Interviewer: The nanobody covers a loop and neighbouring strands on its target, a YolD-like protein from Bacillus.

The target sequence is: MNNTGVPKMKGRGMVKWQPFASMPEQFAGIKQIVEEHTKIPRPILTQDAKEEIERELLESMKLQKTIMISYYQNGQILHETVVTKVIARQTRMVFFQDLFGFTLRLKFDDIVSVD

The starting binder is: EVQLVESGGGLVQAGGSLRLSCAASGFTVSDAALGWYRQAPGKQRVVVASIKSRGRTYYPDSVKGRFTISRDNAKNTVYLQMNSLKPEDTAVYYCAKLSFRGNSKSLHWGQGTQVTVSS

How do they meet?

Designer: The binder surrounds target Leu99 to Phe102, while its CDR3 loop runs along target Ile77 to Glu80. Numbering is sequential, with no antibody scheme. All structures and outcomes here are computed predictions, untested by experiment.

Interviewer: What does Thr57Val do in CDR2?

Designer: Binder Thr57 only grazes target Phe102. Computed binding stays about level, so the starting design is retained. Valine grazes the same ring, suggesting the hydroxyl matters little.

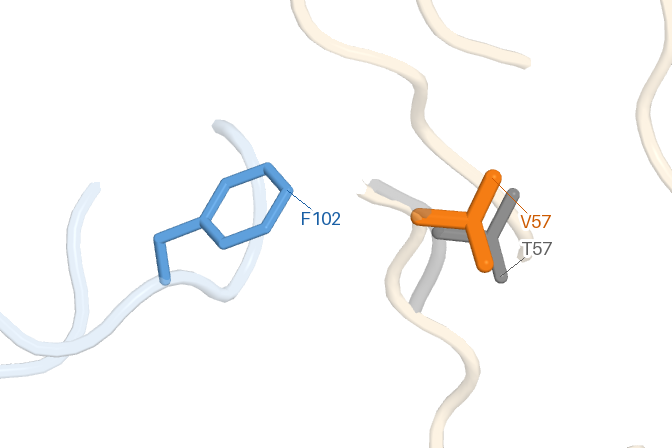
Thr57Val beside target Phe102, with the old side chain gray, the new orange and target residues blue. In every panel, a dashed line is a polar contact in that particular model; the text follows the consensus of the predictions, so the two can differ.

Interviewer: And Arg54Ser in CDR2 with Ser106Glu in CDR3?

Designer: Neither original residue holds a lasting contact. Computed binding goes up, making this the best design so far. The replacements make none either, but the binder shifts and its framework Tyr37 now rests against target Phe100. Neither change can be credited alone.

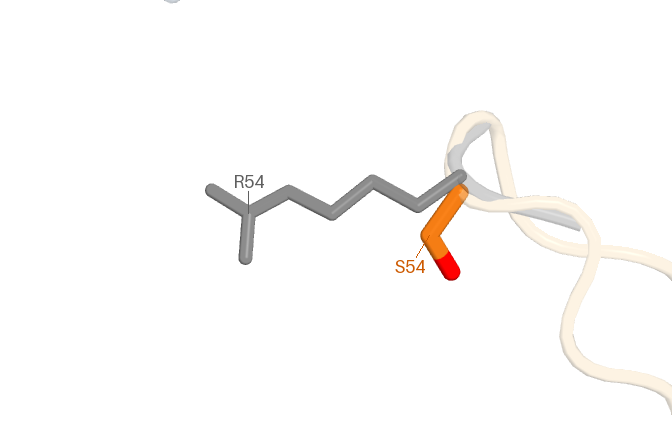
Arg54Ser, with the old binder overlaid on the new pose and no target residue near enough to draw.

Interviewer: What about Gly35Ser in CDR1?

Designer: Binder Gly35 brushes target Phe100. The variant is far less likely to bind, by the model, so glycine stays. No reliable binding arrangement emerges, perhaps because a side chain crowds that ring.

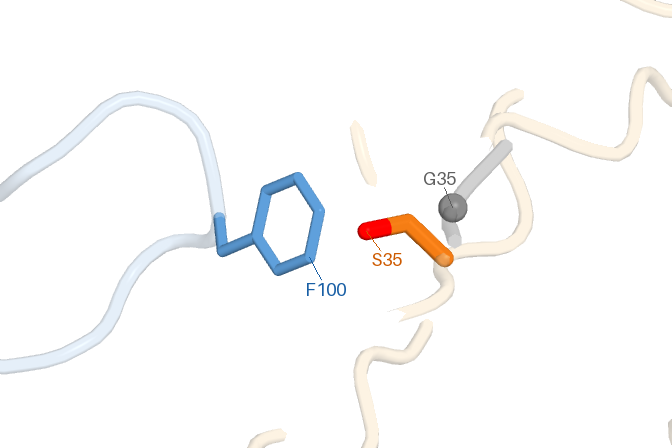
Gly35Ser beside target Phe100.

Interviewer: How does Tyr58Asn fare in CDR2?

Designer: Binder Tyr58 hydrogen-bonds to target Gln97 and lies against Gly101 and Phe102. Computed binding is essentially unchanged, and tyrosine stays. In a shifted pose, asparagine keeps that packing and bonds to the backbone of target Phe100 and Gly101, which may compensate.

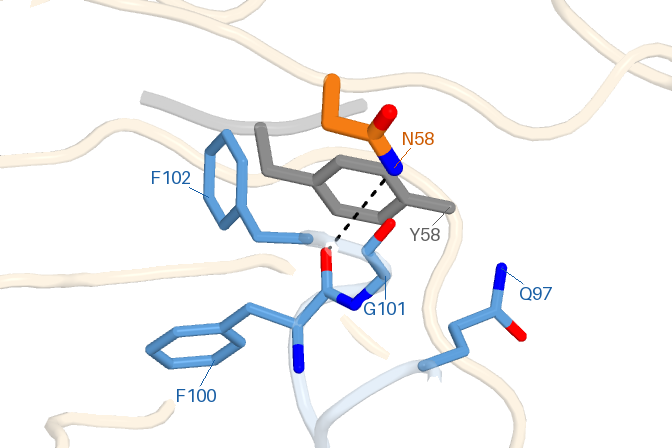
Tyr58Asn with target Gln97, Phe100, Gly101 and Phe102.

Interviewer: And reversing a CDR2 charge with Lys52Glu?

Designer: Binder Lys52 leans on target Phe102. Computed binding goes down, and the change is dropped. Glutamate still meets Phe102, but the pose moves and binder Tyr37 loses its packing against target Phe100. Lysine's longer, positive side chain may suit the aromatic ring better.

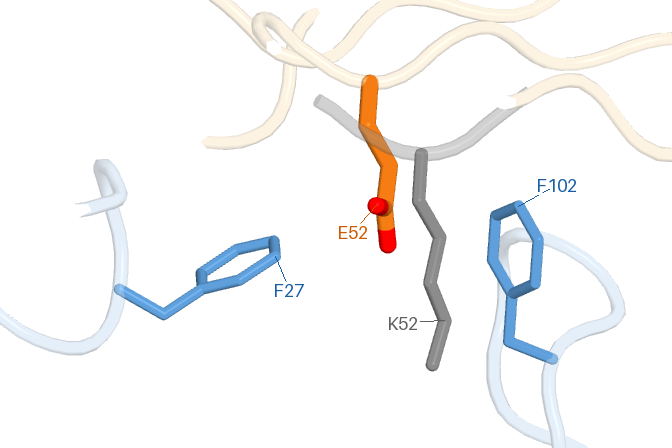
Lys52Glu with target Phe27 and Phe102.

Interviewer: What happens with Leu34Met in CDR1?

Designer: Binder Leu34 has only glancing contact with target Phe100. The model rates this variant more likely to bind, so it is carried forward. Methionine's contact is equally faint, but the binder resettles and its Ala96 meets that ring, suggesting an indirect benefit.

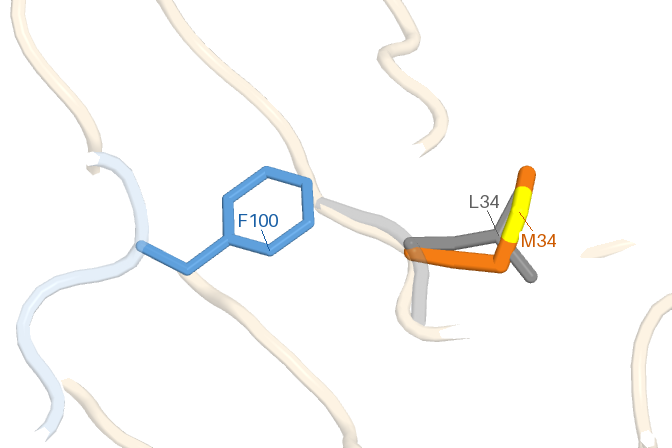
Leu34Met near target Phe100, with the old binder overlaid on the new pose.

Interviewer: Ile51Val in CDR2, together with Ser99Leu in CDR3?

Designer: Neither binder residue consistently touches the target. The pair lowers computed binding and is discarded. The new residues also lack steady contacts, so the interface offers no explanation.

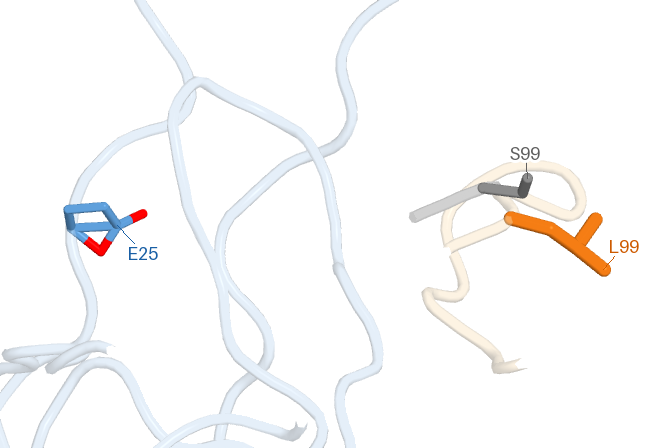
Ser99Leu near target Glu25.

Interviewer: What does Gly102Ile do in CDR3?

Designer: Binder Gly102 just skims target Met1. Computed binding falls sharply, so glycine remains. The model finds no dependable pose. Glycine allows backbone angles that isoleucine resists, and this loop may need them.

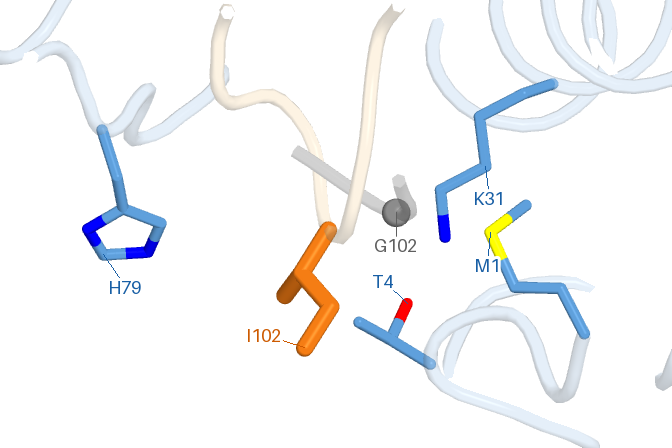
Gly102Ile overlaid on the earlier pose, with target Met1, Thr4, Lys31 and His79.

Interviewer: And Phe27Asn in CDR1?

Designer: Binder Phe27 has no persistent target contact. Computed binding goes up greatly, giving a new best design so far. Asparagine has none either, yet binder Leu98 now meets target Leu99, and the binder's own Phe100 meets target Leu78. Possibly the altered CDR1 lets CDR3 settle differently.

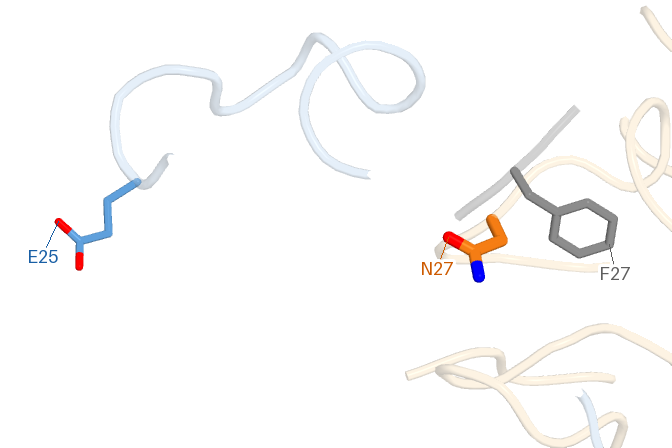
Phe27Asn near target Glu25.

Interviewer: What about Tyr58Leu?

Designer: Binder Tyr58 by now lies across target Phe100, Gly101 and Phe102. Binding becomes much less likely, by the model, and tyrosine is kept. No convincing complex forms. Since asparagine is tolerated in an earlier design, this position may need either a flat ring or hydrogen bonding, and leucine offers neither.

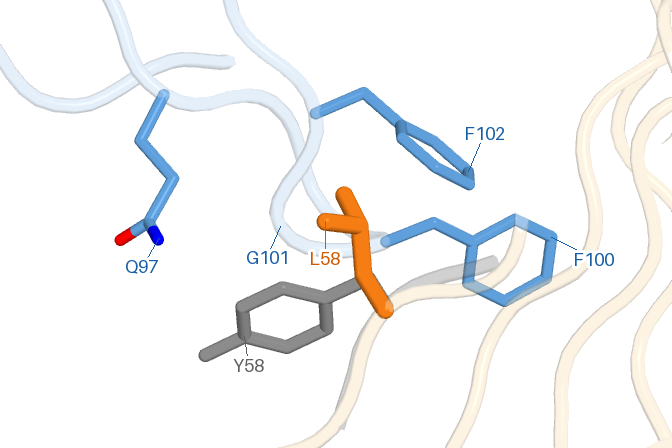
Tyr58Leu overlaid on the earlier pose, with target Gln97, Phe100, Gly101 and Phe102.

Interviewer: How do Asn103Arg and Lys105Ser fare together in CDR3?

Designer: Both original residues form backbone hydrogen bonds with target His79. Binder Asn103 also bonds to target Ile77's backbone and touches Leu78, while binder Lys105 lies against target Glu80 in a salt bridge. Computed binding drops steeply, and both originals stay. The variant cannot be placed reliably. Losing the charge pair or asparagine's compact polar group could be responsible, but their effects are not separated.

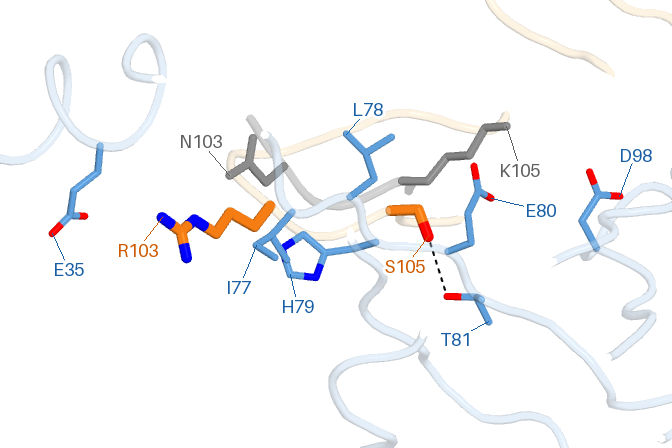
Asn103Arg and Lys105Ser with target residues including Ile77, Leu78, His79 and Glu80.

Interviewer: And Gly35Leu?

Designer: Binder Gly35 still lightly touches target Phe100. Computed binding goes far down, so the change is set aside. As with serine, no trustworthy pose appears. With both a small polar and a larger hydrophobic replacement disfavored, space is the likely constraint.

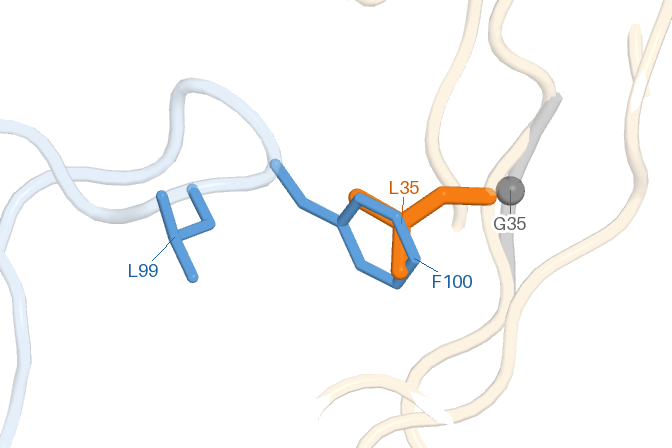
Gly35Leu overlaid on the earlier pose, with target Leu99 and Phe100.

Interviewer: What of Ala33Phe in CDR1 with Ser50Ile in CDR2?

Designer: Both binder residues sit against target Phe100, and Ser50 also bonds to its backbone and touches target Phe102. The model makes binding far less likely, and neither change is kept. The pose is uncertain. Added bulk may obstruct the pocket, and isoleucine lacks serine's hydroxyl, though either change could dominate.

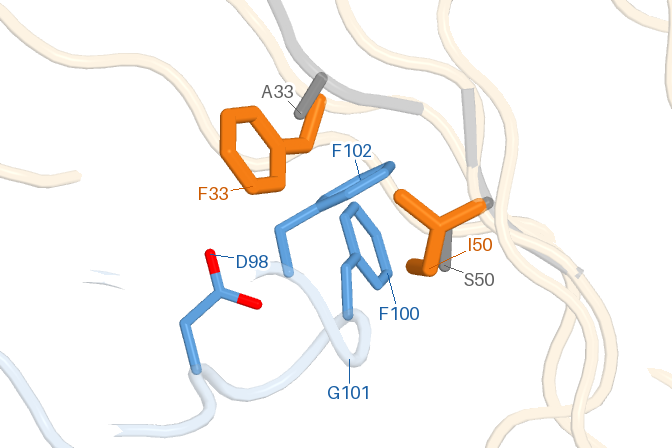
Ala33Phe and Ser50Ile overlaid on the earlier pose, with target Asp98, Phe100, Gly101 and Phe102.

Interviewer: What does Phe100Arg do in the binder's CDR3?

Designer: Binder Phe100 rests on target Leu78. There is a large fall in computed binding, so phenylalanine stays. Arginine gains a salt bridge to target Glu80, but binder Leu98 leaves target Leu99, and binder Lys105 loses its backbone bond to target His79. The charge pair apparently cannot offset a loosened CDR3.

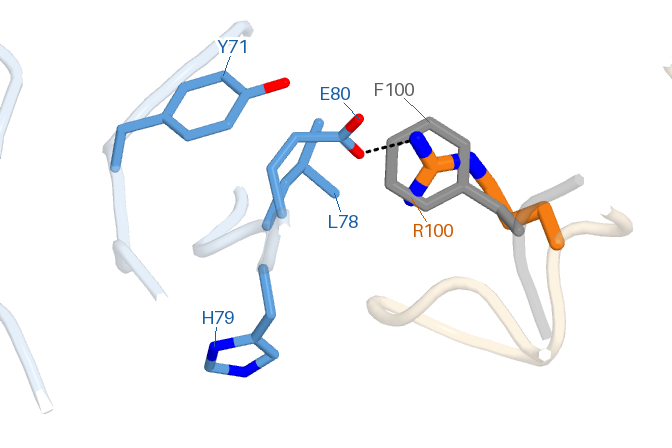
Binder Phe100Arg with target Tyr71, Leu78, His79 and Glu80.

Interviewer: And Ser50Asp in CDR2 with Ala96Val in CDR3?

Designer: Both binder residues flank target Phe100, with Ser50 bonding to its backbone and reaching target Phe102. Computed binding goes down heavily, and the pair is left behind. No clear pose results. Burying a charge or narrowing the pocket might explain it, without singling out either change.

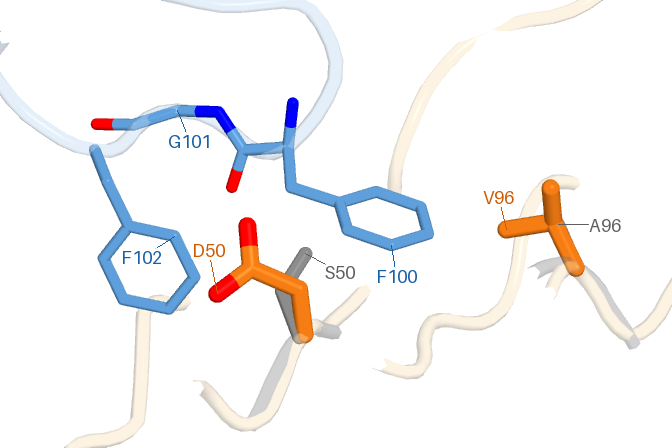
Ser50Asp and Ala96Val overlaid on the earlier pose, with target Phe100, Gly101 and Phe102.

Interviewer: How about binder Phe100His?

Designer: The phenylalanine's partner is again target Leu78. This variant is much less likely to bind, by the model, and is not adopted. Histidine holds no stable contact, and binder Leu98 and Lys105 lose the same interactions as with arginine. Both results suggest that hydrophobic packing here steadies CDR3.

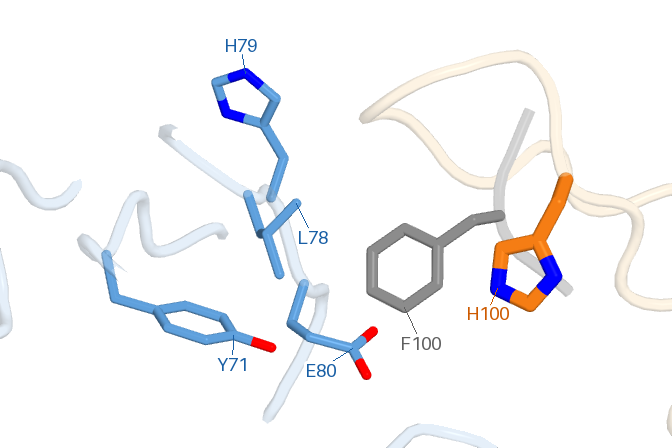
Binder Phe100His with target Tyr71, Leu78, His79 and Glu80.

Interviewer: Which design comes out best overall?

Designer: The one carrying Phe27Asn, Leu34Met, Arg54Ser and Ser106Glu. Its computed binding is far above the start's, and its interface is confidently modelled. None of these changes makes substantial target contact, so their benefit seems indirect.

Its sequence is: EVQLVESGGGLVQAGGSLRLSCAASGNTVSDAAMGWYRQAPGKQRVVVASIKSSGRTYYPDSVKGRFTISRDNAKNTVYLQMNSLKPEDTAVYYCAKLSFRGNSKELHWGQGTQVTVSS

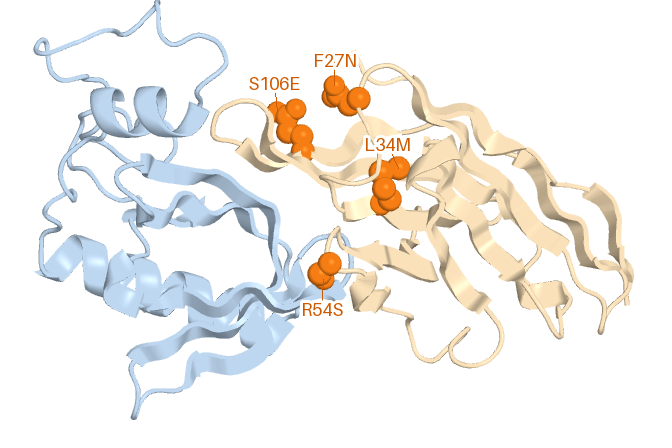
The whole final complex, with the target pale blue, the binder pale orange and side chains that differ from the start as orange spheres.

Interviewer: What does this target want from a binder?

Designer: The predictions favor a pocket around target Phe100, with small binder residues at Ala33, Gly35, Ser50 and Ala96, and aromatic or hydrophobic walls from Tyr37, Val47, Leu98 and Leu107. Binder Tyr37 and Ser50 also hydrogen-bond to the target loop's backbone. Binder Lys52 and Tyr58 cover target Phe102, with asparagine a possible alternative at 58.

Along the strand, they favor binder Phe100 against target Leu78, binder Asn103 and Lys105 pairing with target His79's backbone, and that lysine's positive charge beside target Glu80. They disfavor bulk or charge in the pocket and, on the binder, glutamate at 52, leucine at 58, polar replacements at 100 and isoleucine in place of Gly102.